# Nanobody edits against a STAS-domain protein from Spiribacter salinus

The target is a putative NTP-binding protein from Spiribacter salinus that contains a STAS domain.

Target sequence: MTANDPAPVLSGEAPGELALAGSLRFADVTGLLETLPVGAGAYQVDLSGLGAVDSAGVALILEWRLRLEAAGGTLTITNPPQRLVRLAGIGGVAKLLGLKTNEWGTADA

The binder is a 114-residue nanobody (VHH), numbered sequentially along its chain rather than by an antibody scheme.

Starting sequence: DVQLQESGGGLVQAGGSLRLSCAASGSVSNFLMMGWWRQAPGKEREFVARIIGFGSPFLADSVKGRFTISIDSAENTLALQMNRLKPEDTAVYYCFALGSDFYWGQGTQVTVSS

Predicted structure:
């Protein structure tokens, strides 16, 4: 294990302003999928505290947005790590995640 | 290097069924998410369905109730069962997988004739 990959922490008020910090890799994401807050209303999630991210992190955010939209809510991402935006762009899901991208999928944050 | 290969496409009459399969060269347990996108001629890619790890499927509204997505861990494949097909389902269907990186298949053609 790496000493610099802290466990993911979701904090804040739902609906409203939330923050997701720490590591968001395959092993971290599976537990979070079962506990995501879901409901009507606007959810704004600050990702400035994320460190390590792989495509499992893209999968978590995509799934969260899909669940919220099915429940009548919305998900807005703020301060996404460049790695997350690039992975979402390569996978063709940046628009679904609500990320503003140029021709190759970069968000200016 | 992971490779994804779709199969099961073809020509089918409206109202019919097809089952698509996606074989992965690496273990499907290495992926958090797998799924299907499709692209009809002259249109943008459209999300169809995805499944996450332990069987949390999600399907686009346009295919809910008609399509089913599943993973067969023993066969190391992703499947899309497509029932009550409509001409609007005509597209190239692409398998995708998300693990440490994104992987796409080469696509399989589905043509639904009226």
């Amino acid at each position: 294990m790496t000493a610099n990959d802290p466990a993911p922490v979701l904090s804040g008020e739902a609906p409203g302003e939330l923050a997701l910090a720490g590591s968001l890799r395959f092993a971290d994401v599976t537990g979070l999928l079962e506990t995501l807050p879901v409901g009507a209303g606007a959810y704004q999630v600050d990702l400035s505290g994320l460190g390590a991210v792989d495509s499992a992190g893209v999968a978590l955010i995509l799934e969260w947005r899909l669940r919220l939209e099915a429940a009548g809510g919305t998900l807005t991402i703020t301060n996404p790590p460049q790695r997350l935006v690039r992975l979402a762009g390569i996978g063709g899901v940046a628009k679904l995640l609500g990320l503003k991208t140029n021709e190759w999928g970069t968000a200016d944050a | 290097d992971v490779q994804l290969q779709e199969s099961g496409g073809g020509l089918v009459q409206a109202g019919g069924s097809l089952r698509l399969s996606c074989a992965a060269s690496g273990s499907v347990s290495n992926f958090l998410m797998m799924g299907w996108w499709r692209q009809a001629p002259g249109k943008e890619r459209e999300f169809v369905a995805r499944i996450i790890g332990f069987g949390s499927p999600f399907l686009a509204d346009s295919v809910k109730g008609r399509f089913t997505i599943s993973i067969d861990s023993a066969e190391n494949t992703l499947a899309l069962q497509m029932n009550r097909l409509k001409p609007e389902d005509t597209a190239v269907y692409y398998c995708f997988a998300l693990g440490s990186d994104f992987y796409w298949g080469q696509g399989t053609q589905v043509t639904v004739s009226s």

The target site is mostly helical, drawing on the stretches F26–E34, S55–A70 and L87–L97, plus the loop residue D54. All structures and binding outcomes here come from computation, with nothing measured. Each step edits the best design so far, called the baseline, and edits always refer to binder residues.

## Step 1: M33F/R50K

The starting design has no reliably modelled pose, so neither M33 in CDR1 nor R50 in CDR2 has known partners. Changing them to phenylalanine and lysine is predicted to impair binding. The pose remains uncertain, leaving no contacts to explain the result, and both edits are dropped.

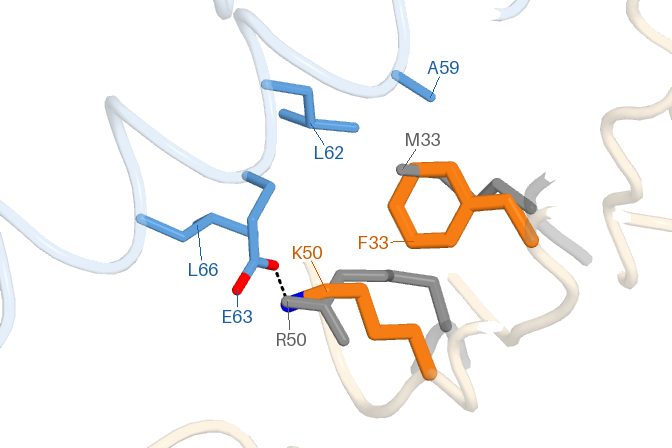
M33F/R50K beside target A59, L62, E63 and L66, with old side chains in gray, new ones in orange and target residues in blue. Dashes in these pictures mark polar contacts in a single prediction; only those that persist from model to model count as bonds in the text.

## Step 2: L98I

L98 in CDR3, likewise without assignable contacts, becomes its isomer isoleucine. Predicted affinity rises sharply, and L98I enters the baseline. A credible pose now appears, with I98 resting against target S55 and A59. Isoleucine branches closer to the backbone than leucine, which may fit these small residues better or steady the loop.

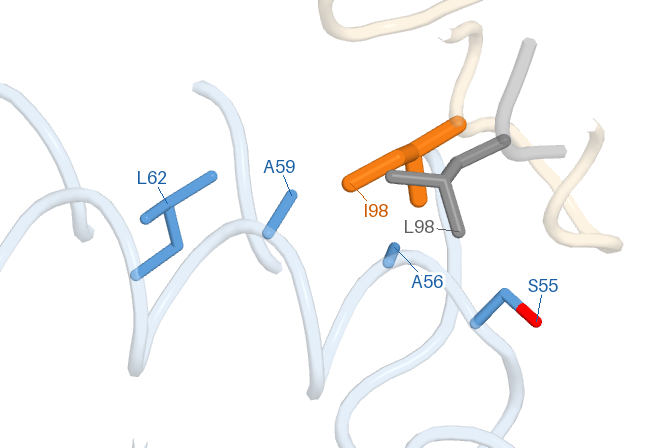
L98I with target S55, A56, A59 and L62.

## Step 3: F58Y/G99Y

F58 in CDR2 lies against target L66 and A70, while G99 in CDR3 makes a backbone-to-backbone hydrogen bond with target A56. Tyrosine at both positions is computed to be strongly unfavorable, and the baseline stands. The pose becomes unreliable again. A large ring where the two backbones meet is a plausible cause, though the pair does not separate the edits.

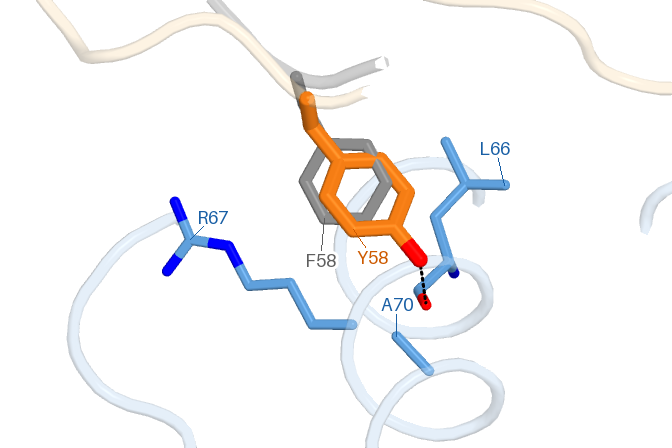
F58Y with target L66, R67 and A70.

## Step 4: N30S/F54S

N30 in CDR1 only grazes target F26, and F54 in CDR2 has no consistent partner. With serine at both, the design scores above the baseline and replaces it. The serines add no contacts, but in the binder's framework W37 now meets target L62 and E44 meets target K95. Any benefit seems indirect, perhaps a small shift in how the nanobody sits.

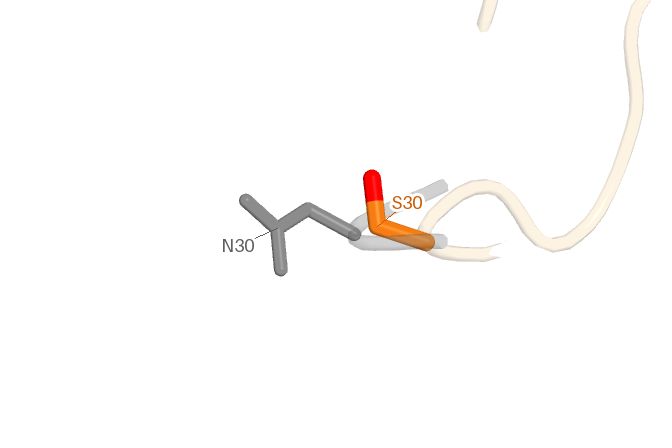
N30S, with no target residue near enough to be drawn.

## Step 5: S30N/G53S

S30, which brushes target F26, returns to asparagine, and G53 in CDR2, which has no lasting target contact, becomes serine. Predicted affinity is essentially unchanged, so the baseline is retained. N30 brushes F26 as before, S53 finds no partner, and binder W37 loses target L62. These peripheral positions appear tolerant of small polar residues.

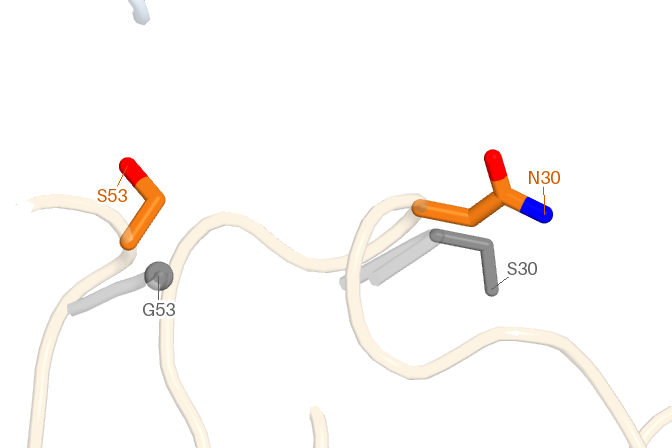
S30N/G53S, with no target residue within drawing range.

## Step 6: I52N/S100G/F102L

I52 in CDR2 touches target E63. In CDR3, S100 hydrogen-bonds backbone to backbone with target S55, and F102 covers target V58, G91 and V93. The triple edit scores below the baseline and is set aside. N52 only skims target E34, G100 keeps the backbone bond, and L102 trades the ring's contacts for a backbone hydrogen bond to S55. Lost packing may be the cost, but no single edit can be blamed.

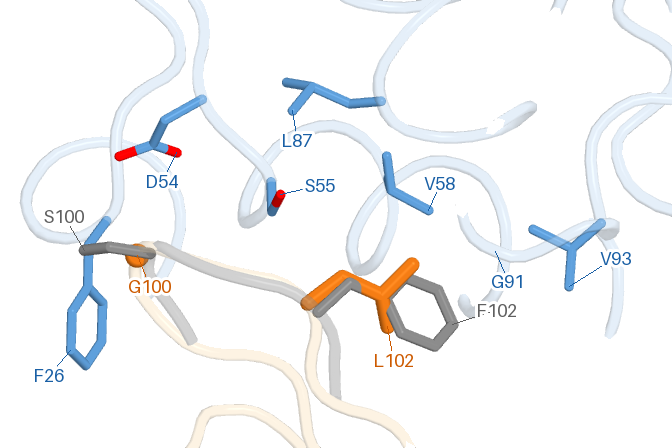
F102L and S100G with target F26, D54, S55, V58, L87, G91 and V93.

## Step 7: L32F/F96D/S100V

L32 in CDR1 nestles among target F26, V29, T30, L33 and A56. F96 in CDR3 lightly touches target L62, and S100 bonds to the S55 backbone. Predicted affinity falls steeply with these edits, and none is kept.

F32 gives up target T30, L33 and A56 for A59 and L60, while D96 has no stable partner. V100 keeps its backbone bond and reaches F26, but the W37–L62 and E44–K95 contacts between binder and target disappear. A bulkier residue at 32 and a charge near a hydrophobic surface could each contribute.

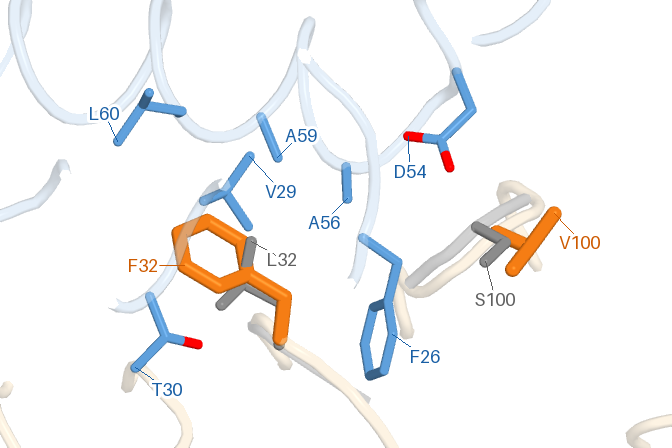
L32F and S100V with target F26, V29, T30, D54, A56, A59 and L60.

## Step 8: L32M/F102L

L32 again starts in the patch around target F26 and T30, and F102 on target V58, G91 and V93. Methionine and leucine here are predicted to impair binding, so the baseline holds. M32 keeps most of the patch but swaps T30 for A59. L102 bonds to S55 through the backbone and retains G91, losing both valines. Hydrophobicity is preserved at both positions, which suggests that shape also matters.

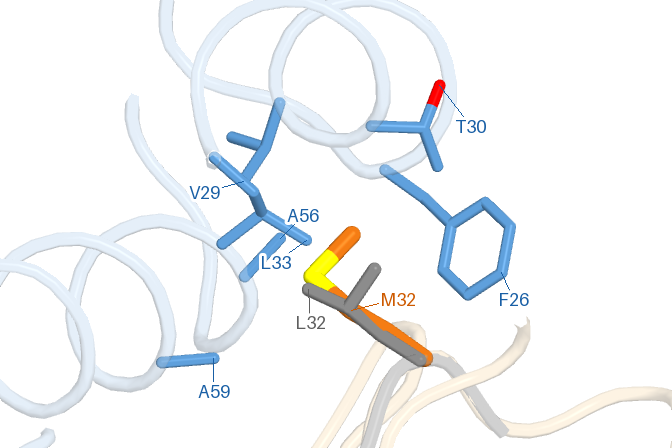
L32M with target F26, V29, T30, L33, A56 and A59.

## Step 9: F58A/I98L

This pair removes the F58 ring from target L66 and A70 and returns I98, on target S55 and A59, to leucine. Predicted affinity is far lower, and the edits are discarded. No dependable pose survives. That agrees with step 2, where the change at 98 alone decided whether a pose formed, although losing the ring may add to the damage.

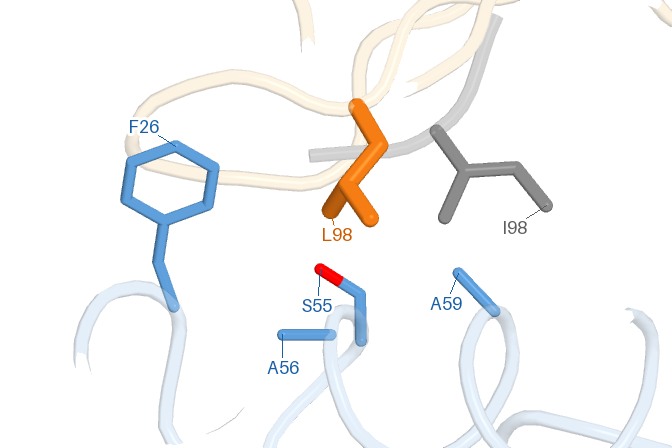
I98L with target F26, S55, A56 and A59.

## Step 10: I52N/F58Y

Both edits are in CDR2, where I52 contacts target E63 and F58 contacts target L66 and A70. The combination is computed to be unfavorable and is not carried forward. N52 hydrogen-bonds to E63 and Y58 keeps the ring's partners, while binder L32 gains target A59 and W37 loses target L62. These changes do not clearly explain the decline. Since Y58 permits a pose here, G99Y becomes the likelier disruptor in step 3.

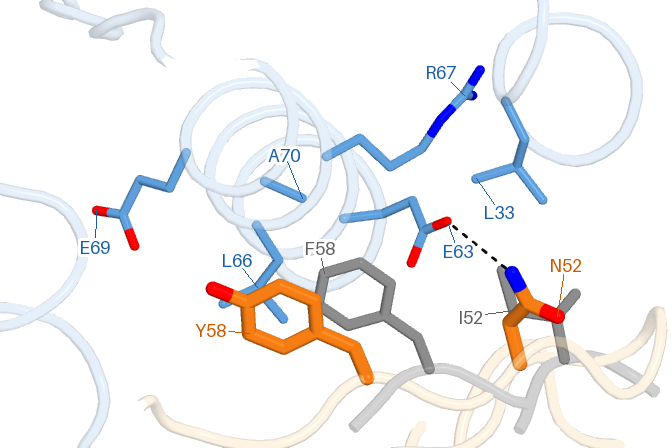
F58Y and I52N with target L33, E63, L66, R67, E69 and A70.

## Step 11: I52R/G99N/F102L

I52 lies on target E63, G99 bonds to the target A56 backbone, and F102 sits over target V58, G91 and V93. This set is predicted to improve binding and becomes the baseline.

R52 forms salt bridges with target E34 and E63. N99 keeps the backbone bond and adds contact with target F26, while L102 again exchanges packing for a backbone bond to S55. Binder L32 loses target L33, and W37 loses target L62. A positive charge between two glutamates is an appealing explanation, especially as F102L appeared in two losing designs, but the credit cannot be divided.

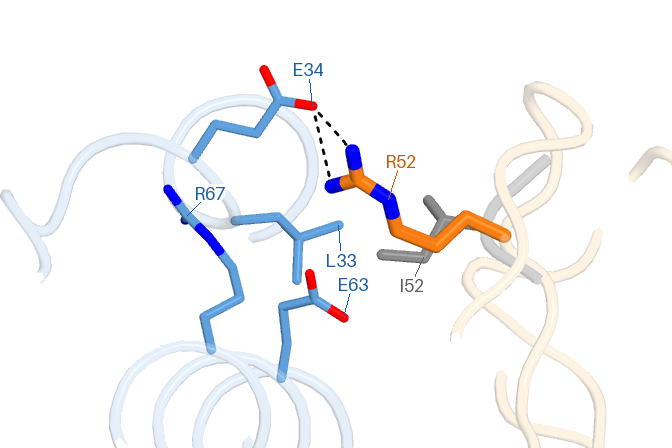
I52R with target L33, E34, E63 and R67.

## Step 12: F96I

F96, now resting on target L62, becomes isoleucine. The design scores level with the baseline, which stays in place. I96 contacts target I90 instead, and binder R50 comes close to the like-charged target R67. One hydrophobic contact seems able to substitute for another here.

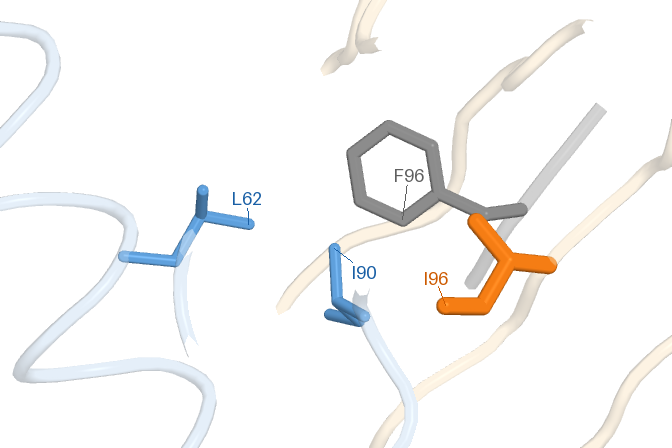
F96I with target L62 and I90.

## Step 13: R52K/N99L

R52 bridges target E34 and E63, and N99 touches target F26 while bonding to the A56 backbone. With lysine and leucine, predicted affinity is lower, and both edits are rejected. K52 keeps the salt bridges but sits near positively charged target R67. L99 still touches F26 but loses the backbone bond. Either the repulsion or the missing bond could account for the drop.

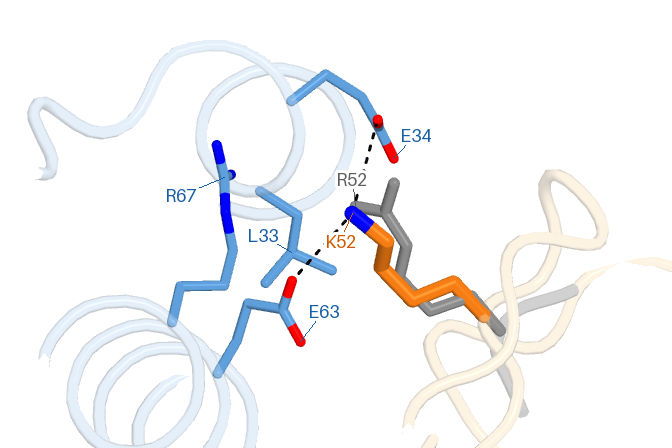
R52K with target L33, E34, E63 and R67.

## Step 14: R52K/S100G

The glutamate-bridging R52 again becomes lysine, this time with glycine replacing S100, which touches target D54 and bonds to the S55 backbone. The pair scores below the baseline and is not adopted. K52 once more holds both bridges while approaching target R67, and G100 keeps its bond but loses D54. Two declines with lysine hint that arginine's broad charged group fits better, though lysine is never tested alone.

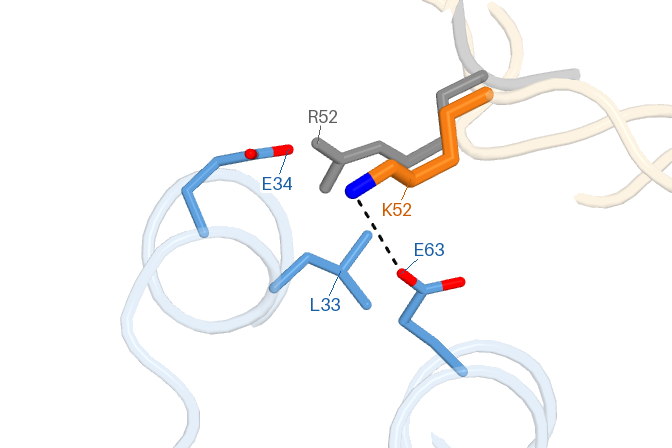
R52K with target L33, E34 and E63.

## Step 15: L32Y/F58W

Larger rings replace L32, now against target F26, V29, T30, A56 and A59, and F58, against target L66 and A70. The pair is predicted to impair binding severely, leaving the baseline unchanged.

Y32 loses T30 and A56, and W58 extends to target R67. Some contacts appear elsewhere, but binder R52 loses both salt bridges and N99 its backbone bond to A56. The extra bulk probably shifts the binder away from these polar partners.

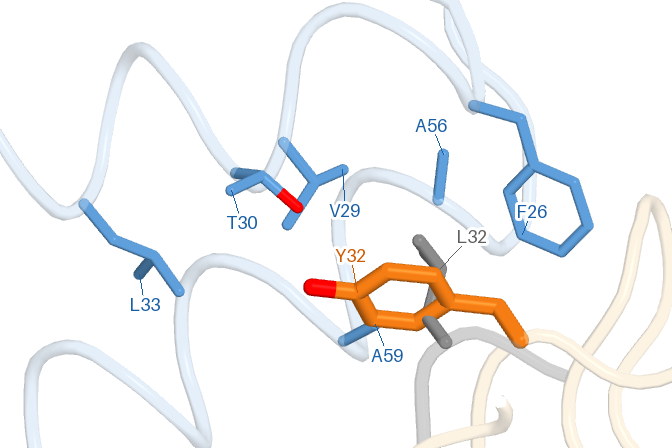
L32Y with target F26, V29, T30, L33, A56 and A59.

## Step 16: S30F/L102N

S30 has only glancing contact with target F26, and L102 makes a backbone hydrogen bond to target S55. With phenylalanine and asparagine, predicted affinity rises, and both edits join the baseline.

F30 remains marginal. N102 keeps the backbone bond, adds hydrogen bonds to S55 and the target L87 backbone, and nestles against S55 and I90. Binder E44 and F47 gain target L96 and L62, respectively, while L32 loses target V29. The contacts point to N102, whose small amide can both donate and accept hydrogen bonds, although it is not isolated.

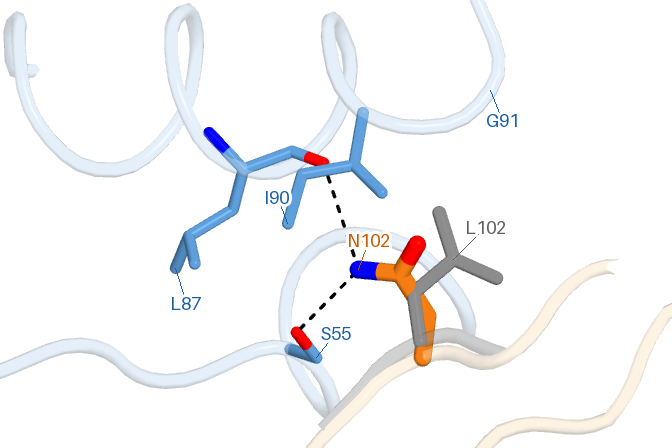
L102N with target S55, L87, I90 and G91.

## Step 17: I98L/S100N

I98 contacts target S55 and A59, while S100 touches target D54 and bonds to the S55 backbone. Leucine and asparagine are computed to be highly unfavorable, and neither is retained. L98 loses S55, and N100 keeps its backbone bond but moves from D54 to target F26. Binder N102 loses target I90, and the new E44 and F47 contacts vanish. As before, leucine at 98 seems to seat CDR3 poorly, though N100 may contribute.

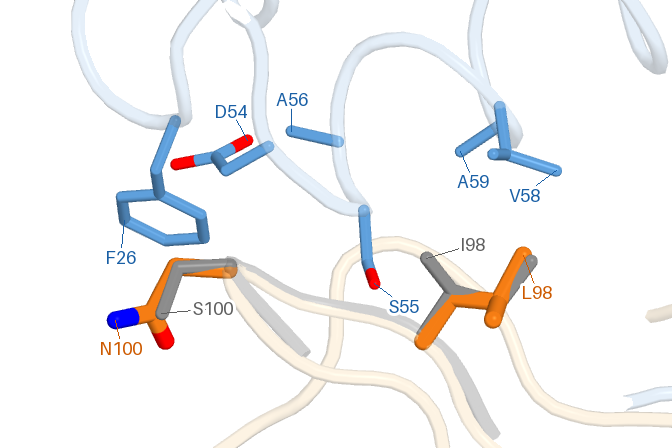
S100N and I98L with target F26, D54, S55, A56, V58 and A59.

## Step 18: N99Q/S100T/N102H

Each of these CDR3 residues grows. N99 engages target F26 and A56, S100 engages D54 and S55, and N102 engages S55, L87 and I90. The design scores far below the baseline and is dropped.

Q99 keeps its contacts, T100 trades D54 for F26, and H102 adds a hydrogen bond to the target G91 backbone. Binder E44 and F47 lose target L96 and L62. With most hydrogen bonds intact, the contacts hardly explain so large a loss, though crowding of the loop is possible.

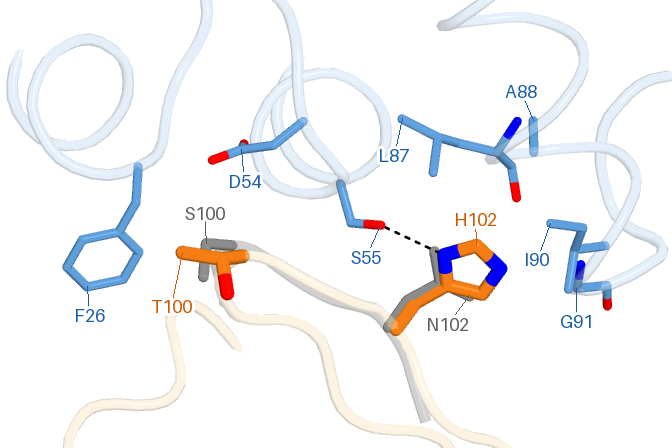
N102H and S100T with target F26, D54, S55, L87, A88, I90 and G91.

## What this target wants from a binder

The best design overall comes from step 16 and carries N30F/I52R/F54S/L98I/G99N/F102N relative to the start. It has a confidently modelled interface and much higher predicted affinity.

Final sequence: DVQLQESGGGLVQAGGSLRLSCAASGSVSFFLMMGWWRQAPGKEREFVARIRGSGSPFLADSVKGRFTISIDSAENTLALQMNRLKPEDTAVYYCFAINSDNYWGQGTQVTVSS

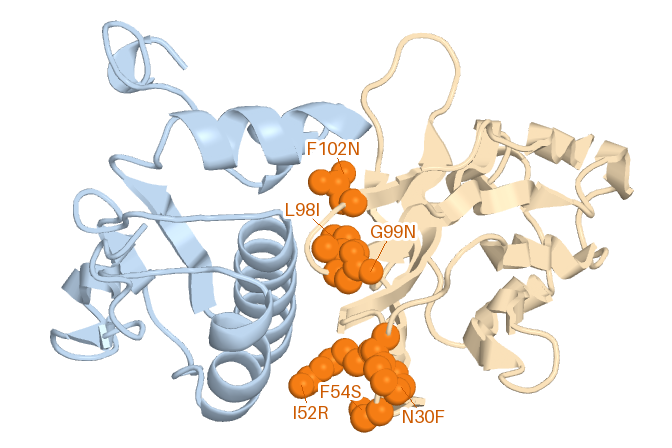
The whole final complex, with the target in pale blue, the binder in pale orange and side chains that differ from the start as orange spheres.

The predictions favor a compact CDR3 fitted against target D54–A59. Isoleucine at binder position 98 has the clearest support, as the only improvement made by a single edit. N99 and S100 pair their backbones with target A56 and S55, and a small amide at 102 links target S55 with the L87 backbone.

In CDR2, the predictions favor arginine at 52 between target E34 and E63, with R50 also pairing with E63. Hydrophobic contact comes from binder L32 on target F26, T30 and A56, F58 on L66 and A70, and phenylalanine or isoleucine at 96. The framework contributes too: W37, F47 and W104 cover target L62, L66, V93 and L96, E44 pairs with target K95, and R45 bonds to the target G91 backbone. Binder positions 30, 53 and 54 make little direct contact.

The predictions argue against leucine at 98 and, less firmly because those edits came in groups, against aromatic rings at 32 or 99, lysine at 52, aspartate at 96, and replacing F58 or S100. Added contacts are not enough in themselves, since larger side chains repeatedly gain partners in designs whose predicted affinity falls.